The target was toxin RelG, the toxin half of a bacterial toxin-antitoxin pair, and the binder was a minibinder of 80 residues. Everything below, structures and rankings alike, was computed by a structure prediction model; nothing has been checked at the bench.

Target sequence: MAAYSIFLKESVRKDLESIPKSDLQRIMVRIGSLADDPRPTGCEKLSGQEKYRLRQGNYRIIYSIQDAELTIWVVKVGHRREVYRS
Starting binder sequence: EEEEEEFSEEFKEKAEKMAKKLKEAAEELKKSGSVSAFLDALEILQNFWKEAKSQGGKDAKAAKKIVAMAFREIIKLFAQ

The two are predicted to dock like this:
Amino acid sequence: MAAYSIFLKESVRKDLESIPKSDLQRIMVRIGSLADDPRPTGCEKLSGQEKYRLRQGNYRIIYSIQDAELTIWVVKVGHRREVYRS
Amino acid sequence: EEEEEEFSEEFKEKAEKMAKKLKEAAEELKKSGSVSAFLDALEILQNFWKEAKSQGGKDAKAAKKIVAMAFREIIKLFAQ
Repeated sequence: MAAYSIFLKESVRKDLESIPKSDLQRIMVRIGSLADDPRPTGCEKLSGQEKYRLRQGNYRIIYSIQDAELTIWVVKVGHRREVYRS
Repeated sequence: EEEEEEFSEEFKEKAEKMAKKLKEAAEELKKSGSVSAFLDALEILQNFWKEAKSQGGKDAKAAKKIVAMAFREIIKLFAQ
């Protein structure tokens, strides 16, 4: 299986700017590993869409997968309490 | 005899410009370790992908491989 390419939606830059460096390092390492395994143990498919949620510490990574294009789009990164707010 | 995919002549200048910008951004990231330097490097990659995707064809294929590899290298620099 070929490795997936990973891209971030424009809005995600703001999400990442607010995260302390050490947490961000761990988050980005976790995101990078999706290239080899886009549906790792612990990811949850969000109903009704091709979107997935993955945990990293107190943060959640929301991403979508385009299997036909071998592409992953990270759409949101946030603290677990902020991600669940309406 | 070339068997590897290469950029079209018209796209080669854009690829060289991206490589120069990325090298400079990677050096800054290596020196500072800052979040802003990291995010700037990622933006260079994403902009390059957007241009390559609009070109399509072999430019898009070649660029995708480069961007995927560079993305992981930039993460390594940031996480060290």

In the starting model, the binder's helices 2 and 3 lay against the target, while helix 1 carried none of the main contacts. Three kinds of surface were covered. The first was a charged stretch of target helix, where the binder's D40 and E43 formed salt bridges with the target's R13, and L39 packed on R13, L16 and E17. The second was a greasier patch around the target's L24 and M28, met by the binder's V35, F38, F71, I75 and F78. The third was the target's strand edge: W49 and V67 sat on F7, A68 sat on S5, Q46 hydrogen-bonded through its side chain to the backbone of L8, and K64 reached S5, E69 and T71. At the start of helix 2, the backbone of G33 hydrogen-bonded to K21, and the binder's R72 paired with the target's D36.

Trial 1 combined G33Y + K64R on the starting design. The pair ranked lower, so the starting design remained the incumbent. Y33 kept the backbone hydrogen bond to the target's K21 and laid its ring on that residue as well. R64 still packed on S5 and bonded to the backbone of E69, added contacts with L70, and gave up K64's hydrogen bond to T71. Contacts were mostly kept or gained, so they don't explain the drop, and the two changes were not separated here.

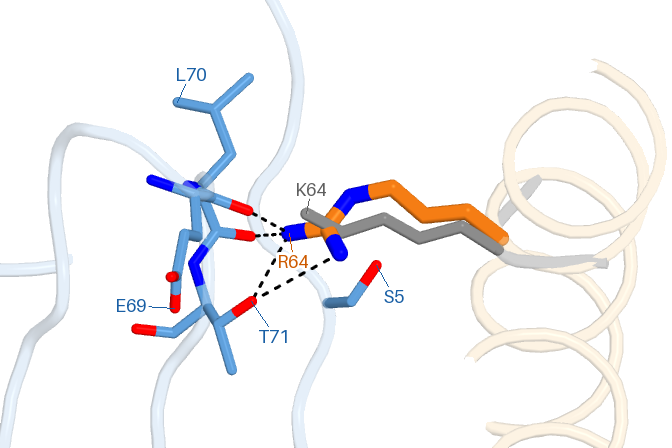
Close-up of K64R, with the old side chain in gray, the new one in orange and the target's S5, E69, L70 and T71 in blue. Only one of the repeated predictions is pictured each time, with dashes for its possible hydrogen bonds; some don't hold up in repeat predictions, and the text doesn't count them.

Trial 2 tested V35T, near the start of helix 2. Computed binding stayed about level, and the change was not carried forward. V35 had packed on the target's K21 and L24; T35 kept only L24. The two side chains are similar in size, which may be why swapping a methyl for a hydroxyl mattered so little. The binder's A68 also lost its packing on S5, at no visible cost.

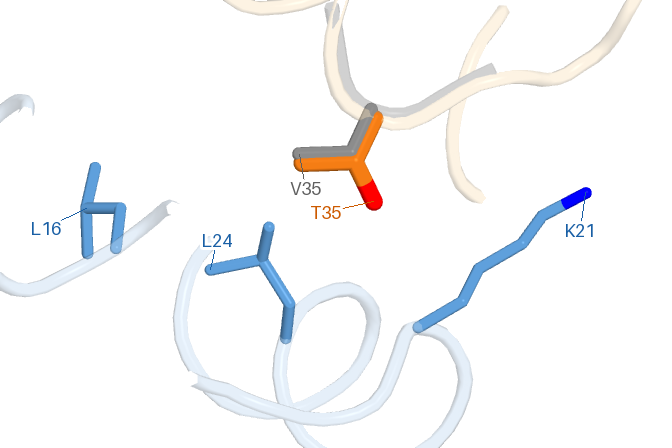
Close-up of V35T beside the target's L16, K21 and L24.

Trial 3 joined F38M + K64R, again on the starting design. This pair was predicted to strengthen binding, and both changes entered the incumbent. M38 packed on the target's M28, just as F38 had. R64 now bonded through its side chain to the backbone of A3 and to S5, bonded to S5 through its own backbone too, and packed on L70. Nearby, the binder's K53 gained a salt bridge with E69 and F78 gained M28, while V35, L39 and F71 each lost a contact. Arginine's larger charged, polar head may have helped at the strand edge, but this trial alone couldn't divide the credit.

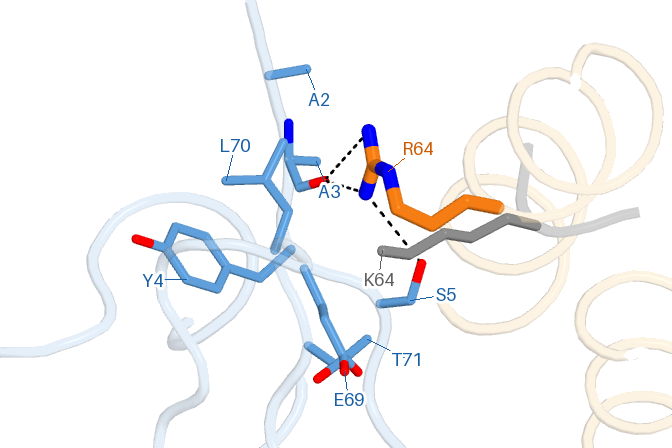
Close-up of K64R beside the target's A2, A3, Y4, S5, E69, L70 and T71.

Trial 4 made V67I, in the middle of helix 3. It ranked higher and became part of the incumbent. Both side chains packed on the target's F7, and no other main contact moved. The likeliest reason is size: isoleucine carries one more carbon than valine, so it can offer F7 a little more greasy surface.

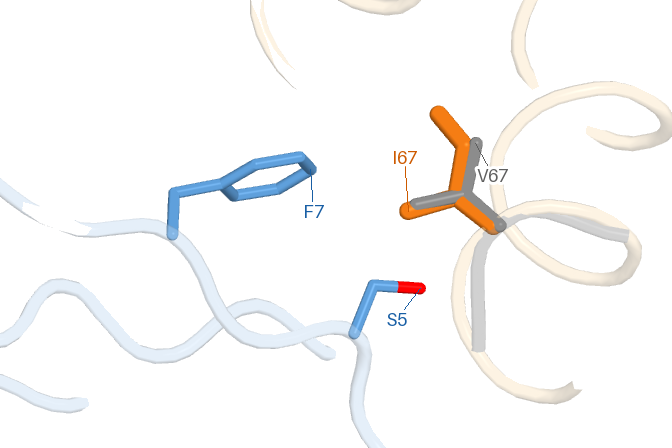
Close-up of V67I beside the target's S5 and F7.

Trial 5 put phenylalanine back at position 38, M38F, with R64 and I67 kept in place. Computed binding went down by a large margin, and M38 stayed. This isolated the position: in this setting, methionine was strongly preferred. F38 still packed on the target's M28, so the direct contact doesn't show why; the bulkier, more rigid ring may simply have fitted less well. Around it, Q46 lost W73, W49 lost T71 and K53 lost its salt bridge with E69, though V35 and L39 regained K21 and L16.

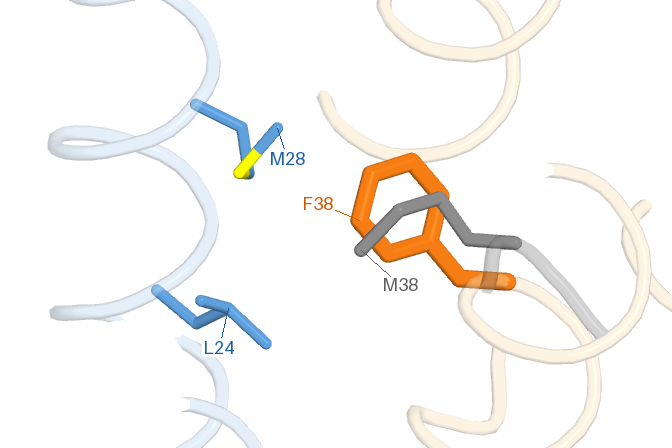
Close-up of M38F beside the target's L24 and M28.

Trial 6 paired E16R + L42M. The result was predicted to weaken binding, and neither change was kept. Residue 16, on helix 1, had no steady contact with the target before or after. L42 had only grazed the target's L8 and M28, whereas M42 packed properly on M28. Elsewhere, K53 lost its salt bridge with E69 and R64 lost its side-chain hydrogen bond to S5. Those losses may have outweighed the new packing, but which change was to blame remained open.

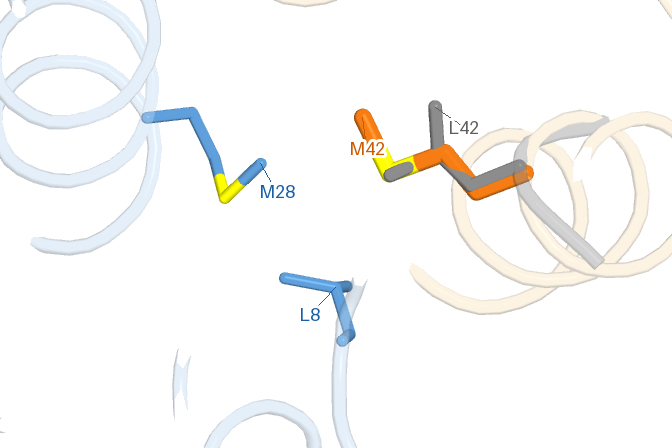
Close-up of L42M beside the target's L8 and M28.

Trial 7 shortened an acid, E43D. The ranking was essentially unchanged, and E43 stayed. Its salt bridge with the target's R13 disappeared, as might be expected when the same charge sits on a shorter side chain. The binder's D40 still held R13, which could explain why the loss went unnoticed.

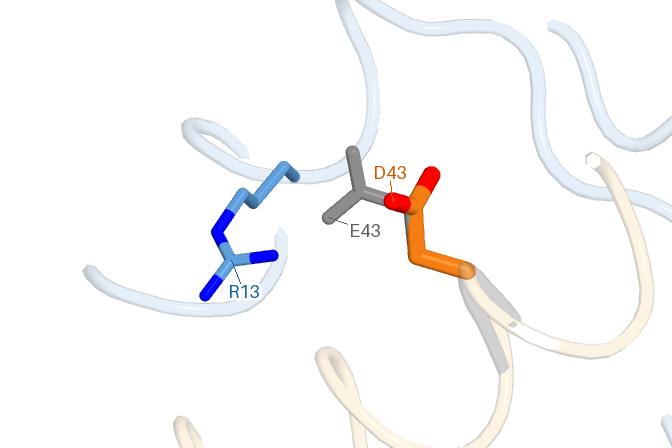
Close-up of E43D beside the target's R13.

Trial 8 made S36K + Q46A. Together they left predicted binding about where it was, and the incumbent stood. Residue 36 only skimmed the target's R13 in either form. At 46 more was lost: Q46 had packed on F7 and W73 and bonded to the backbone of L8, while A46 retained just a light touch on F7. The binder's L42 now packed on L8, and R64 gained a bond to the backbone of L70, which may have made up part of the difference.

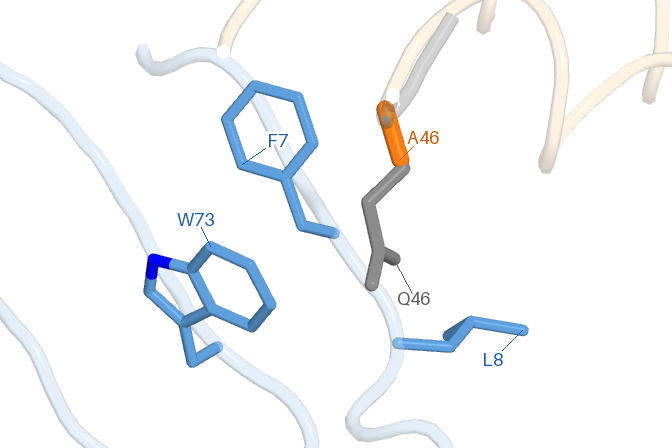
Close-up of Q46A beside the target's F7, L8 and W73.

Trial 9 returned to two earlier positions at once, V35T + M38F. The double change ranked far lower and was dropped. T35 kept L24 but lost the target's E17; F38 packed on M28 as M38 had. Q46, W49 and F78 each lost a contact nearby. V35T had been neutral on the starting design and M38F alone had been very costly, so the phenylalanine probably accounts for most of the fall.

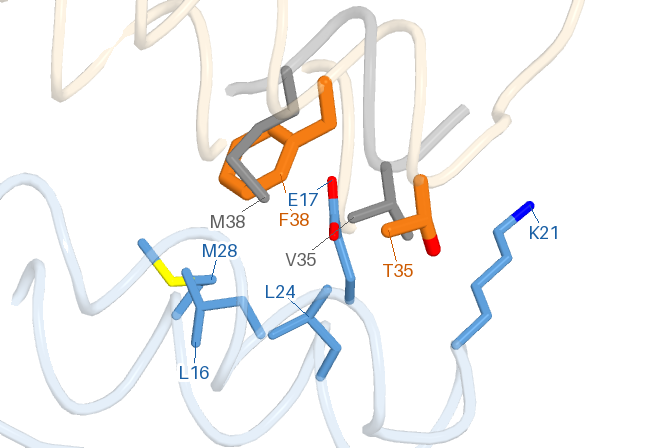
Close-up of V35T and M38F beside the target's L16, E17, K21, L24 and M28.

Trial 10 placed a larger, aromatic residue on the charged stretch, L39Y. Computed binding fell, and L39 was retained. On paper Y39 did more: it packed on the target's L8, R13 and L16 and bonded through its side chain to the backbone of K9, giving up only E17. The binder's E43 lost its salt bridge with R13, but trial 7 had shown that loss to be harmless by itself. The extra bulk may have cost more than its contacts returned, though the contacts themselves don't show it.

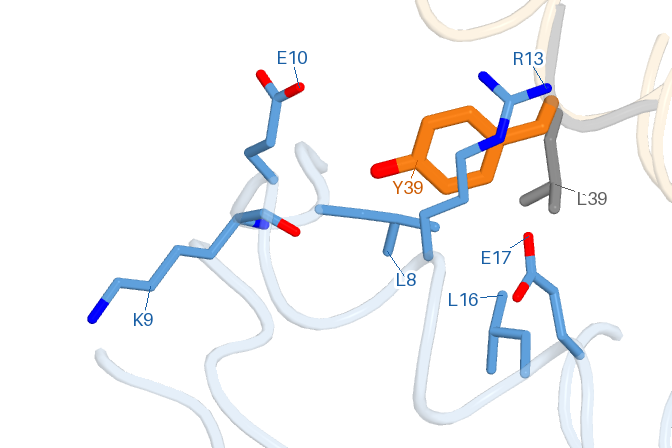
Close-up of L39Y beside the target's L8, K9, E10, R13, L16 and E17.

Trial 11 combined Q46A + A68N. The pair was predicted to weaken binding, and the incumbent held. A46 again lost nearly everything Q46 had done. N68 exchanged A68's packing on the target's S5 for a side-chain hydrogen bond to the backbone of Y4. Meanwhile R64 lost its side-chain bonds to A3 and S5, and F71 lost I31. Q46A had been tolerated beside S36K, so suspicion falls on the larger, polar asparagine, without proof.

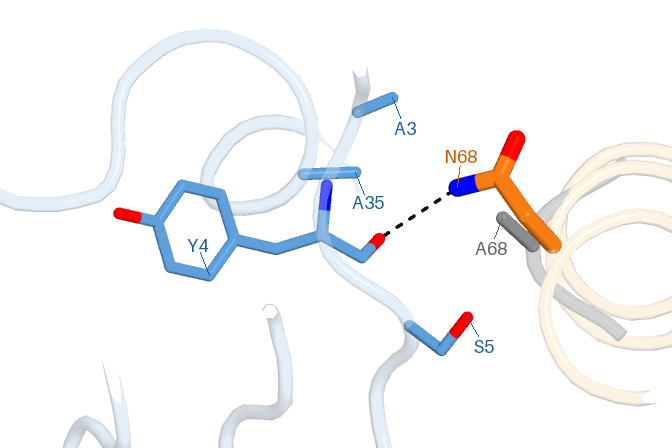
Close-up of A68N beside the target's A3, Y4, S5 and A35.

Trial 12 took S36K by itself. It made next to no difference to the ranking and was not adopted. K36 put a positive charge close to the target's R13, which is also positive. Repulsion would be expected to count against it, yet no penalty appeared; perhaps the long, flexible lysine could keep its charge at a distance.

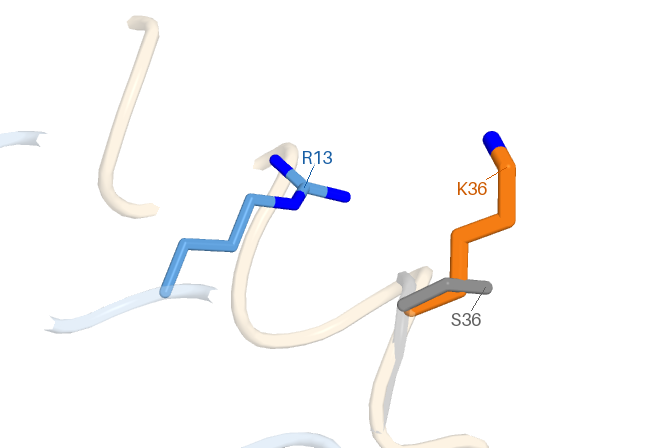
Close-up of S36K beside the target's R13.

Trial 13 introduced a new charge on helix 3, A60K. Predicted binding held steady, and A60 remained. A60 had no steady contact; K60 formed a salt bridge with the target's E69, but K53 lost its own bridge to the same residue. One positive partner seems to have replaced another, leaving little net gain.

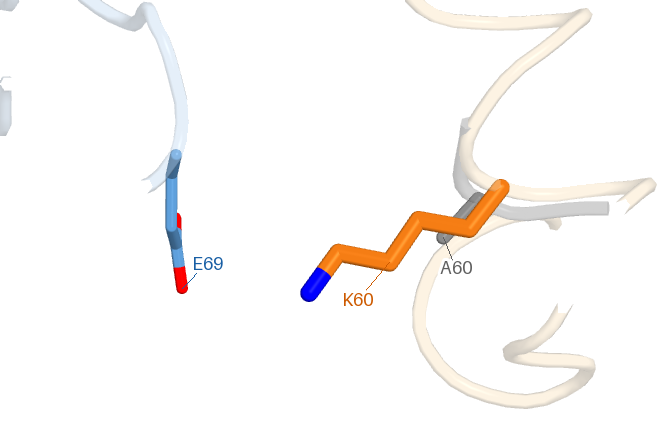
Close-up of A60K beside the target's E69.

Trial 14 trimmed an aromatic, W49F. This ranked lower, so the tryptophan stayed. F49 still packed on the target's F7 but no longer reached T71, consistent with its smaller ring. Q46 also lost W73, and R64 dropped its side-chain bonds to A3 and S5 while picking up one to the backbone of E69.

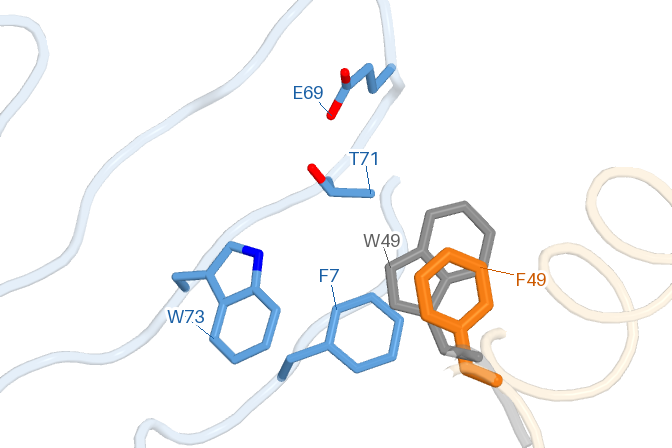
Close-up of W49F beside the target's F7, E69, T71 and W73.

Trial 15 joined Q46A + I75L. Computed binding went down, and both changes were left out. L75 packed on the target's M28 but lost V29, while A46 kept only its faint touch on F7. R64 lost its side-chain bond to S5, and F71 lost I31. Leucine is the same size as isoleucine but branches differently, so shape may matter here; with two changes made together, that remains a suspicion.

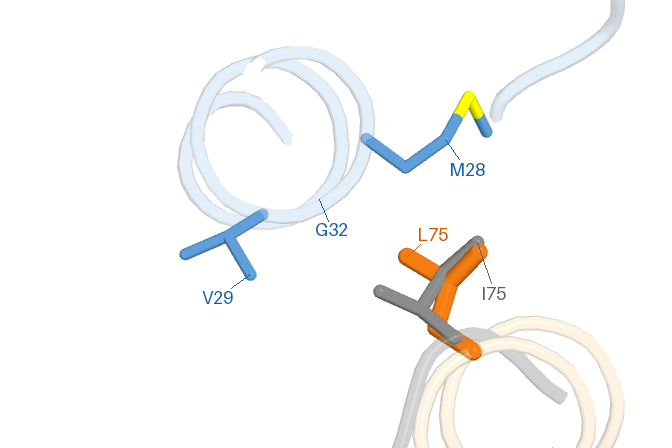
Close-up of I75L beside the target's M28, V29 and G32.

Trial 16 tried Q46E + K53F. The pair ranked lower, and the incumbent was unchanged. E46 went on packing on F7 and W73 but lost the hydrogen bond to the backbone of L8. F53 packed on the target's E69 where K53 had made a salt bridge, trading a charge partner for a greasy ring beside an acid. That is a plausible weakness, but the trial can't separate the two changes.

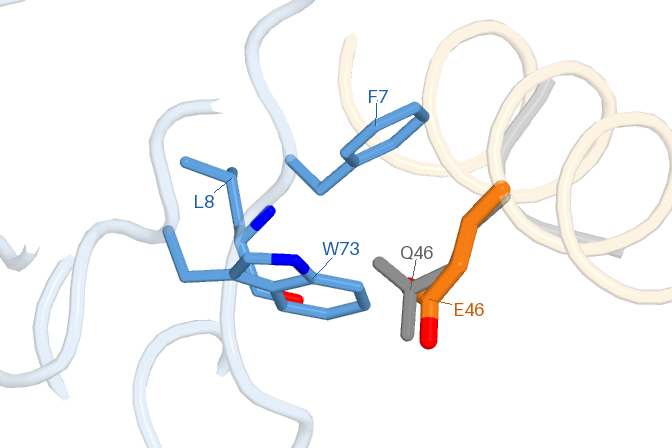
Close-up of Q46E beside the target's F7, L8 and W73.

The overall best was therefore the incumbent from trial 4, the starting design with F38M + K64R + V67I, and it was predicted to bind far better than the start.

Final binder sequence: EEEEEEFSEEFKEKAEKMAKKLKEAAEELKKSGSVSAMLDALEILQNFWKEAKSQGGKDAKAARKIIAMAFREIIKLFAQ

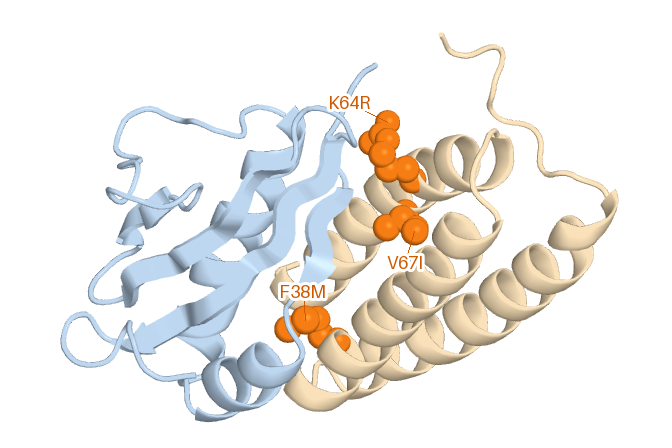
The whole final complex, with the target in pale blue, the binder in pale orange and the side chains that differ from the start as orange spheres.

For this target, the predictions favor a slim, flexible, greasy side chain at 38 against M28, and the clearest warning is to keep phenylalanine out of that spot. Against F7, they favor isoleucine over valine at 67 and the full width of tryptophan at 49. Leucine suits 39, where tyrosine did worse despite more contacts. Arginine at 64 is a reasonable choice for the strand edge around A3 and S5, but it was never tested alone. Small alanine at 68 and isoleucine at 75 look worth keeping, with the doubt that their replacements were tried only alongside Q46A. An acid at 40 facing R13 is sensible but untested, and the second acid at 43 can lose its bridge without a predicted cost. Positions 35, 36 and 60 tolerated the changes tried, as did 46 when alanine came with S36K. A positive residue near E69 makes chemical sense, though one seems to be enough. Above all, a longer list of contacts did not reliably mean a better predicted binder.